Designing a minibinder for a DUF7684 protein

How does a small protein grip a surface that mixes charged groups with oily ones? Carboxylates need water or polar partners, hydrophobic side chains favor burial, and a binder must accommodate both in a single pose. That is the problem at this site on the DUF7684 domain-containing protein from Paludibacterium paludis.

The target sequence, which may be one domain of the protein: MYRSNISVFSPTEPCSTAGLKKPFAVLLDTRDPLWADSTFLNQKVAELLDMGCRYYVCFGPQSEFVHDQIDDVILNRACEESVLTTFHDDEAITDVVNFFRVVAMSGMVGGLLLADDQKSWLGKL

The starting minibinder, 72 residues long: GIARARVRSPEGLRFQLRIVPAAADGVFWLLIDIPPNSDVSREAAEDFAREVRRAYAELGLDVRVELNFEDQ

Co-folded model of the target and the binder:
């Protein structure tokens, strides 16, 4: 497999790169404890929604909690477009990557990985 | 391999999703598990399954959605 159209950022970097076309999917490495911070989560999800993110894949032991908070943001913004979220709290990284690539590359134009521990994803995208 | 996920409806209903990506072109086979202690009716679960299929279709993903009402 050859990675194309997947960008990798830390969760604290601004995601507003000019090359990220919409709609796109995001894979959130929620092992990063920043995702438990509601201020950070709300701000980051609002940024992603504004950029055209339509699918949120949440990975890690706290991914259900993060997923639920993201759903609340989506509901509060009364989005007319479909926005989908999933959480993956009992899967290997390779399985989540396979899921994410199908989502990001089948009907959307690309994907974004937000991860602090980028080395754990190295060579898997 | 079979990927697994959970999906939460906008109304807060929680569903377990088992996902089999087909080898071709964005086709998913989705099995939505309805827990036995859920207040959700069959009609509400079927409405949600239609919403899920429609939402995937809007993003260009073709899915087959099946409901599994888990035993008590």
């Amino acid at each position: 497999m050859y990675r194309s159209n997947i960008s990798v950022f830390s969760p604290t970097e601004p995601c507003s790169t000019a090359g990220l076309k919409k709609p796109f999917a995001v894979l959130l490495d929620t092992r990063d404890p920043l995702w438990a911070d509601s201020t950070f989560l709300n701000q980051k999800v609002a940024e992603l929604l504004d950029m055209g993110c339509r699918y949120y894949v949440c990975f890690g032991p706290q991914s259900e909690f993060v997923h639920d908070q993201i759903d609340d943001v989506i509901l509060n913004r009364a989005c007319e477009e479909s926005v989908l979220t999933t959480f993956h709290d009992d899967e290997a990284i390779t399985d989540v990557v396979n899921f994410f690539r199908v989502v990001a590359m089948s009907g959307m134009v690309g994907g974004l990985l937000l991860a602090d521990d980028q080395k754990s994803w190295l060579g898997k995208l | 391999g079979i990927a697994r996920a959970r999906v939460r409806s906008p109304e807060g209903l929680r569903f377990q999703l088992r996902i089999v990506p087909a080898a071709a072109d964005g086709v998913f086979w989705l099995l939505i598990d309805i827990p036995p202690n859920s207040d959700v009716s069959r009609e509400a679960a079927e409405d949600f399954a239609r919403e899920v299929r429609r939402a995937y279709a809007e993003l260009g993903l073709d899915v087959r959605v099946e409901l599994n009402f888990e035993d008590q």

All structures and binding outcomes here come from computation, and none has been measured. Each trial edits the current lead, meaning the best design so far, and is compared with it.

What happens when V7L lengthens a hydrophobic side chain in the binder's first strand?

Result: Predicted affinity increases, and the edit is kept. Valine grazes target H67, T85, T86 and F87, while leucine grazes target L84 and T85. Such faint contacts do not explain the gain.

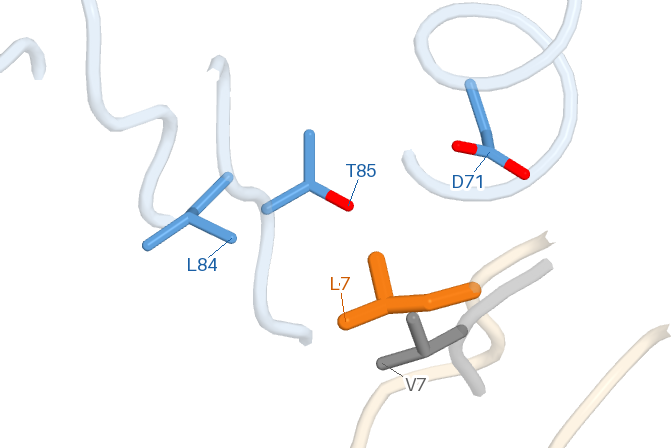
V7L near target D71, L84 and T85, with the old binder laid onto the new pose, the old side chain gray, the new one orange and target residues blue. The close-ups each come from a single predicted structure, whose polar contacts are dashed; a bond that most other predictions lack is treated as absent in the text.

What does L30V, a shortening in the third strand, do?

Result: Computed binding goes up, and L30V joins the current lead. Neither residue touches the target steadily, but binder P21 now rests against target F99 and V102, and binder L61 against target S106. The smaller side chain may act indirectly, by changing how the binder settles.

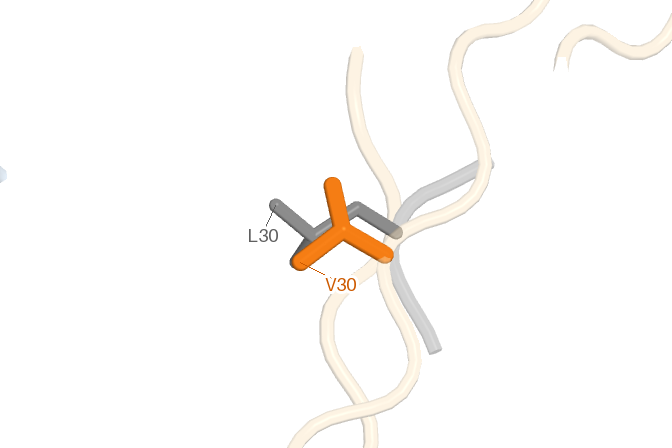
L30V, with no target residue close enough to be drawn.

How does a charge reversal in the first helix, E58R, fare?

Result: Predicted affinity decreases, so glutamate stays. Both residues hydrogen bond to target S82, but the contacts just gained by binder P21 and L61 disappear. Repulsion from nearby target R54 might also contribute.

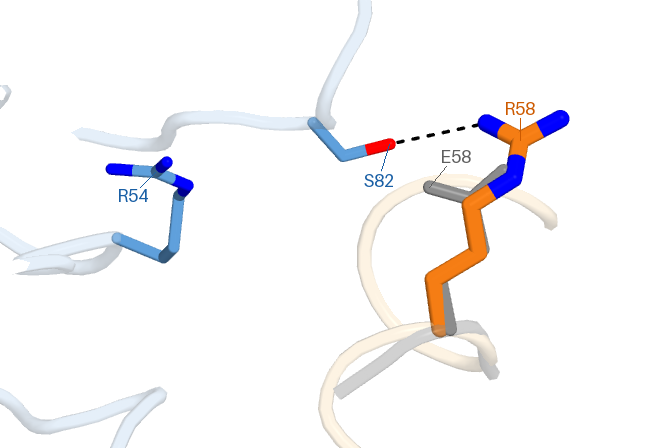
E58R beside target R54 and S82.

What if R6K trades one positive side chain for another in the first strand?

Result: The edit is predicted to be tolerated, with binding about level, and is not adopted. Lysine preserves the salt bridges to target E64 and D68 and the backbone hydrogen bond to target H67, suggesting that either cation suits this acidic patch. It adds packing on H67, while binder A3 and P21 lose some of theirs.

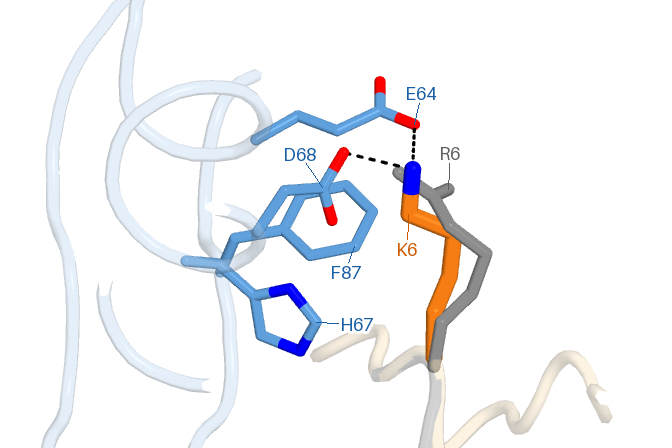
R6K among target E64, H67, D68 and F87.

What comes of L7E/R8Q, which makes the first strand more negative?

Result: Computed binding goes down, and the pair is dropped. Binder position 7 remains marginal to the interface. Binder R8 forms salt bridges with target D71 and D72, whereas glutamine only brushes target L75. Losing that attraction is a plausible cause, although the two edits cannot be separated.

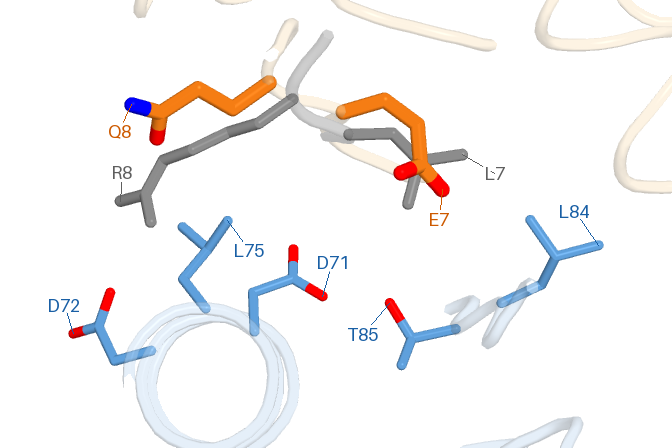
L7E/R8Q with target D71, D72, L75, L84 and T85.

And R14E, which reverses a charge in the second strand?

Result: It is predicted to diminish binding, so arginine remains. The salt bridge to target D71 gives way to no stable contact, and binder R8 also loses its bridge to D71. A carboxylate is probably unwelcome beside this acidic target helix.

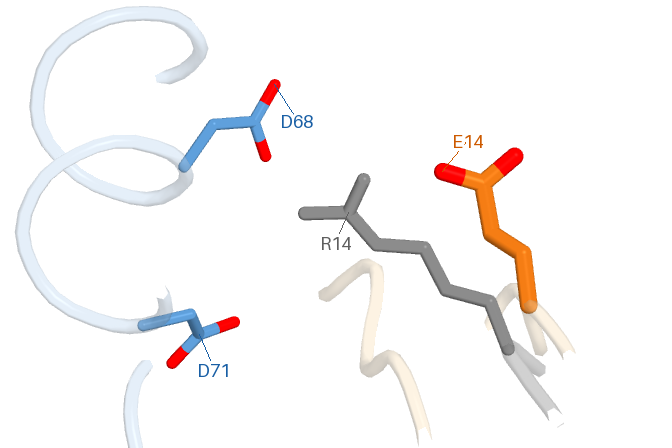
R14E near target D68 and D71.

What happens when A3Y puts an aromatic ring early in the first strand?

Result: Predicted affinity decreases sharply, and the edit is discarded. Alanine nestles against target T86, H88 and F99, while tyrosine lies against target D95 and F99. Binder R4 loses its backbone-to-backbone hydrogen bond with target F87, suggesting that in this pose the ring disturbs the pairing of the two strands.

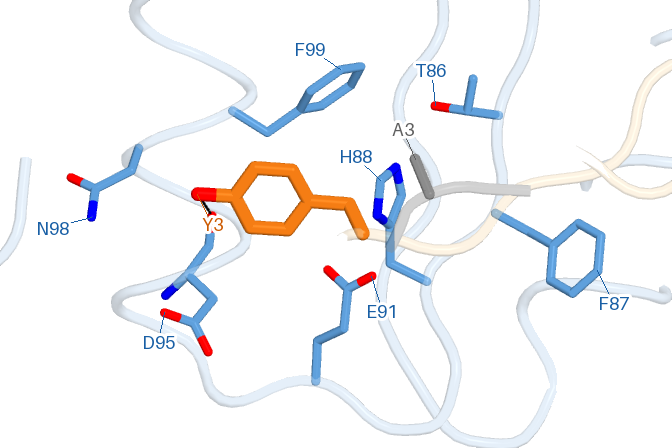
A3Y amid target T86, F87, H88, E91, D95, N98 and F99.

How does the first helix respond to Y56L, an aliphatic residue for an aromatic one?

Result: Computed binding goes down steeply, and tyrosine stays. It hydrogen bonds to target Y55 and packs against target Y55 and L84. Leucine has neither the hydroxyl nor the ring, but this variant cannot be placed reliably on the target, so its contacts are unknown.

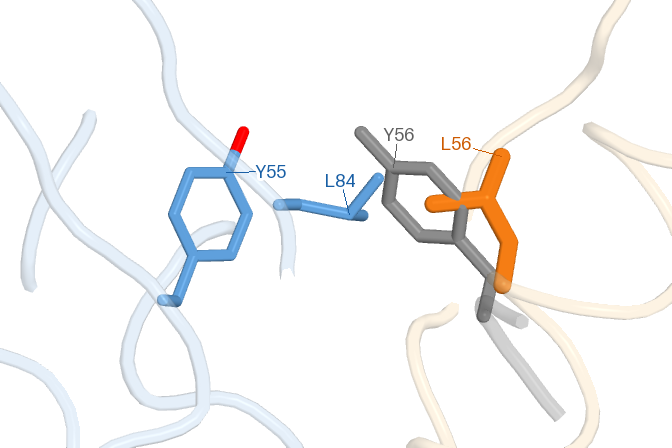
Y56L with target Y55 and L84.

What about A3V, which branches the side chain at binder position 3?

Result: This is predicted to be very damaging, and alanine is retained. Valine touches target D95 and F99, giving up alanine's packing on target T86 and H88. Farther away, binder F28 loses target V103, and binder L61 loses target Y55. Even modest bulk seems hard to fit in this arrangement.

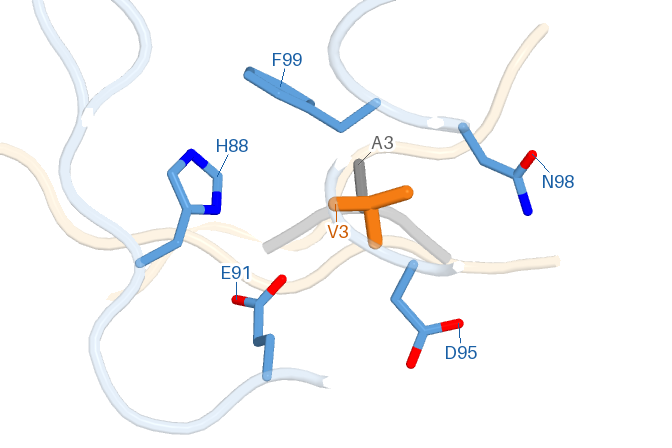
A3V near target H88, E91, D95, N98 and F99, with the old binder laid onto the new pose.

What follows from R8I/L61A, one edit in the first strand and one in a loop?

Result: Predicted affinity decreases greatly, and neither edit is kept. Isoleucine makes no lasting contact in place of the salt bridges to target D71 and D72. Binder L61 packs against target Y55 and S106, while alanine only skims S106. Lost charge pairing, lost packing or both could be responsible.

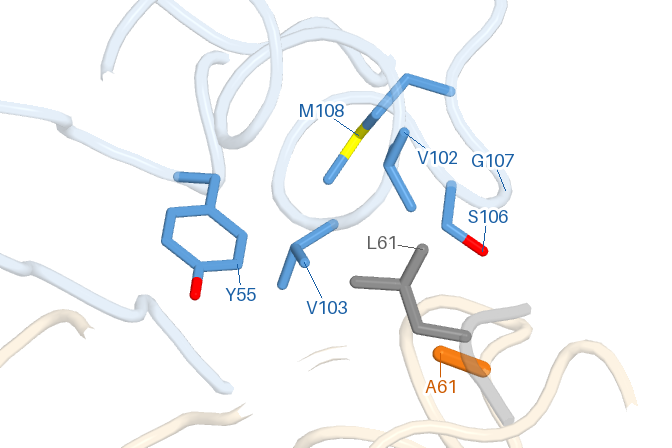
L61A with target Y55, V102, V103, S106, G107 and M108.

How does flexible methionine do in the first helix, as Y56M?

Result: The edit is predicted to diminish binding severely and is set aside. Methionine still touches target L84, but loses both the hydrogen bond and the packing with target Y55. Hydrophobic contact with L84 alone appears insufficient.

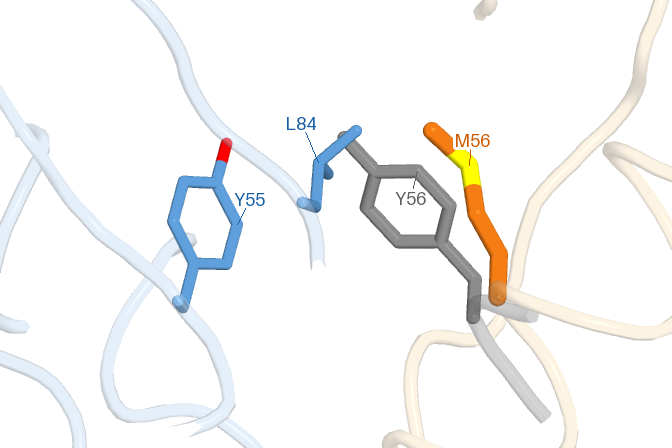
Y56M beside target Y55 and L84.

What if R6I/E58Q neutralizes one charge in the first strand and another in the first helix?

Result: Computed binding goes far down, and the current lead stands. Isoleucine rests on target F87 instead of bridging to target E64 and D68. Glutamine loses the hydrogen bond to target S82, merely grazing it and target E81. The binder also shifts, and its R4 no longer pairs with target F87, so the loss cannot be assigned to one edit.

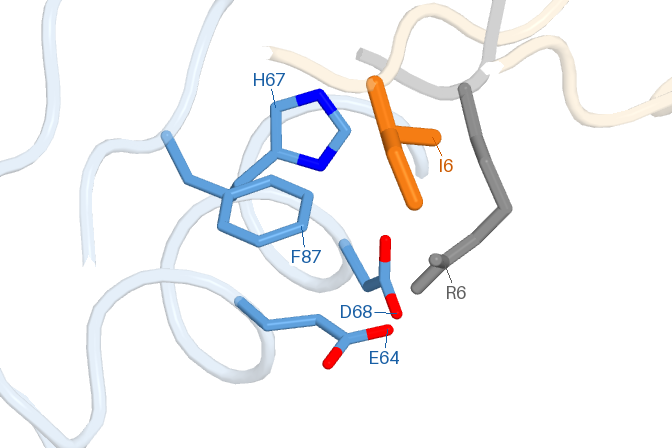
R6I among target E64, H67, D68 and F87.

What is the effect of R4L, a neutral side chain for a charged one in the first strand?

Result: Predicted affinity decreases, so arginine is retained. Both residues pack against target F87 and hydrogen bond to its backbone, leaving the decline unexplained by contacts. Reduced positive charge near an acidic surface is one possibility.

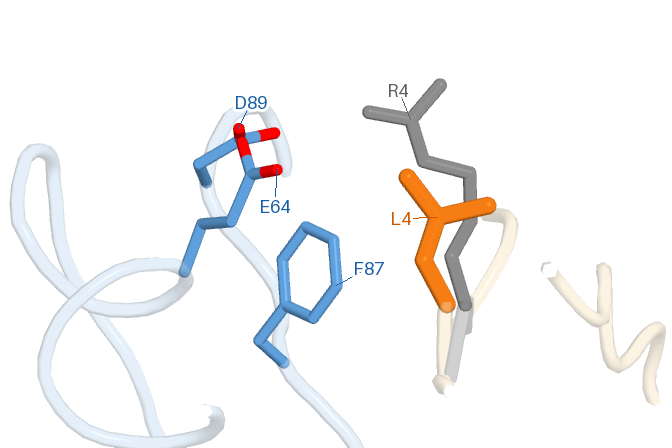
R4L near target E64, F87 and D89.

What does R6K/P10R do, pairing the earlier lysine with an arginine in a loop?

Result: The pair is predicted to boost binding, and both edits enter the current lead. Lysine again keeps the salt bridges to target E64 and D68. Since R6K alone makes little difference, P10R seems to matter, at least alongside it. Neither proline nor arginine contacts the target steadily there, so long-range attraction or altered loop flexibility may be involved. Elsewhere, binder L59 gains target M108, while binder P21 loses target V102.

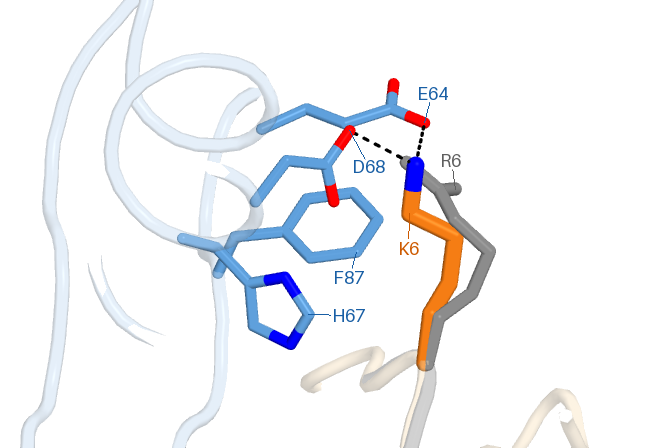
R6K beside target E64, H67, D68 and F87.

How does A3Y behave on this new background?

Result: Computed binding again goes down sharply, and alanine stays. Tyrosine keeps only target F99, losing the packing on target T86 and H88 and a backbone hydrogen bond to target E91. Binder I2 loses its bond to E91 too, consistent with bulk displacing the start of the strand.

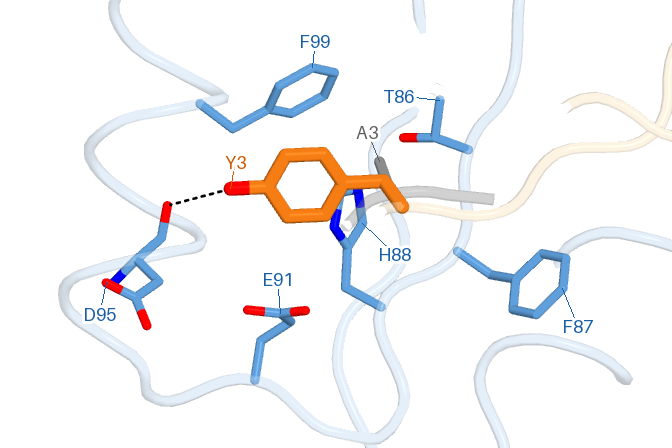
A3Y with target T86, F87, H88, E91, D95 and F99.

And A3Y/L7S, which also puts a small polar residue farther along that strand?

Result: The combination is predicted to be tolerated, about matching the current lead without replacing it. The binder repositions, and tyrosine now lies against target N98, F99, V102 and V103. Serine hydrogen bonds to the backbone of target T85, which leucine only brushes, and binder K6 takes over from binder R4 in pairing with target F87. L7S thus appears to offset the cost of A3Y by permitting another strand alignment with room for the ring.

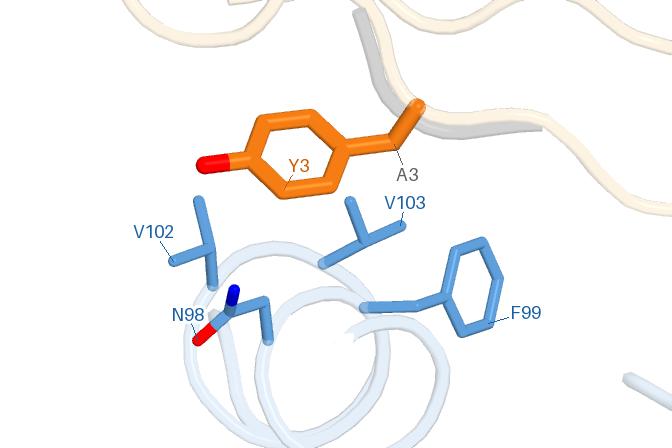
A3Y near target N98, F99, V102 and V103, with the old binder laid onto the new pose.

What becomes of binding with K6L/R14H, spanning the first two strands?

Result: Predicted affinity decreases markedly, and both edits are dropped. Leucine makes only glancing contacts where lysine bridges to target E64 and D68. Histidine, usually neutral, finds no steady partner where arginine bridges to target D68. The acidic helix probably needs these cations, though their separate shares are unknown.

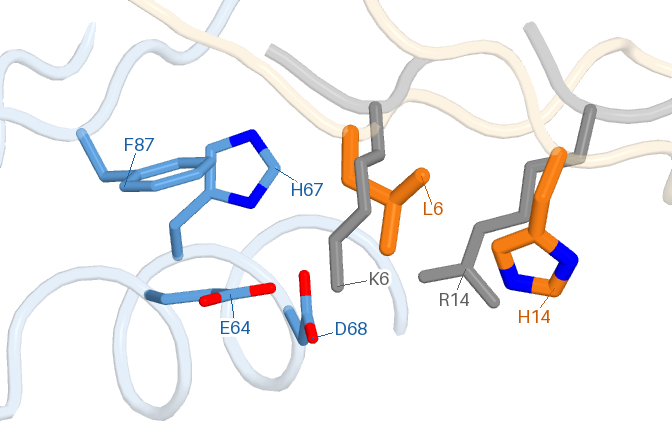
K6L/R14H with target E64, H67, D68 and F87.

What if Y56R brings a positive charge to the first helix?

Result: It is predicted to be highly damaging and is not kept. No reliable placement emerges to compare with tyrosine's hold on target Y55 and L84. Together with leucine and methionine, arginine suggests that this spot favors a ring bearing a hydrogen-bonding group.

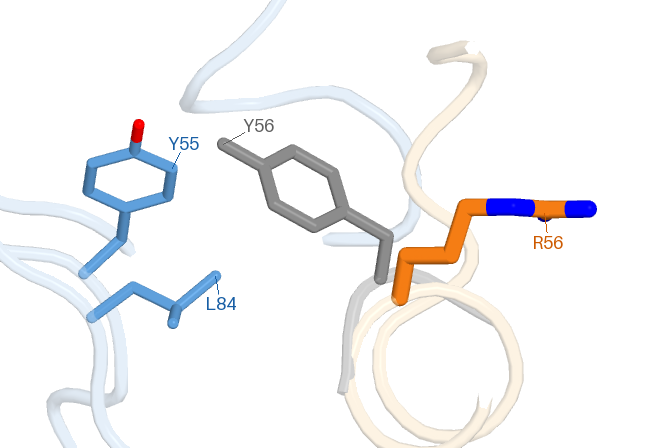
Y56R beside target Y55 and L84.

How does E51R, a charge reversal earlier in that helix, turn out?

Result: Computed binding goes down, and glutamate remains. Neither residue has a stable target contact. Binder A5 gains packing on target T86 and binder L61 loses target S106, which offers no clear explanation. Extra positive charge evidently does not help everywhere.

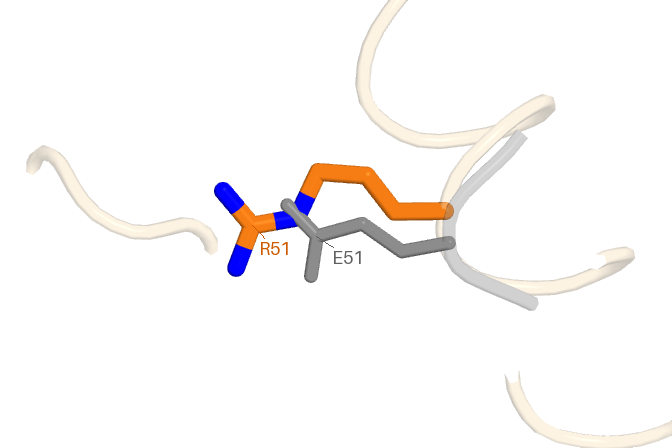
E51R, with no target residue near enough to be shown.

The best design overall carries R6K/V7L/P10R/L30V. Its predicted binding is far better than that of the start, and its interface is modelled with confidence.

Its sequence: GIARAKLRSREGLRFQLRIVPAAADGVFWVLIDIPPNSDVSREAAEDFAREVRRAYAELGLDVRVELNFEDQ

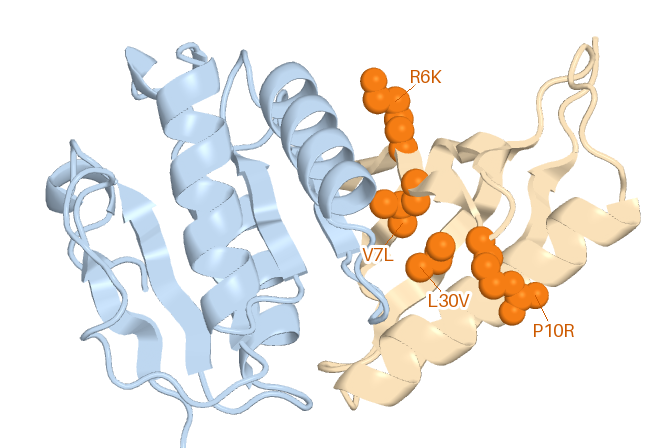
The whole final complex, with the target pale blue, the binder pale orange and the side chains changed by R6K/V7L/P10R/L30V as orange spheres.

So what does this target want from a binder? The predictions favor positive side chains facing its acids: lysine or arginine at binder position 6 for target E64 and D68, and arginines at binder positions 4, 8 and 14 for target D89, D72 and D68, respectively. They also favor backbone pairing with target F87, and a small alanine at binder position 3 against target T86, H88 and F99.

On the more hydrophobic side, they favor tyrosine at binder position 56 against target Y55 and L84. In the modelled complex, binder I19 and F28 cover the patch around target F99, binder L59 and L61 add packing, and binder E58 pairs with target R54. Binder L7, V30 and, alongside K6, R10 are predicted to be advantageous despite little direct contact.

The predictions argue against removing the cations that face the target's acids, replacing binder Y56, turning binder E51 or E58 into arginine, and enlarging binder A3 unless another edit lets the strand realign.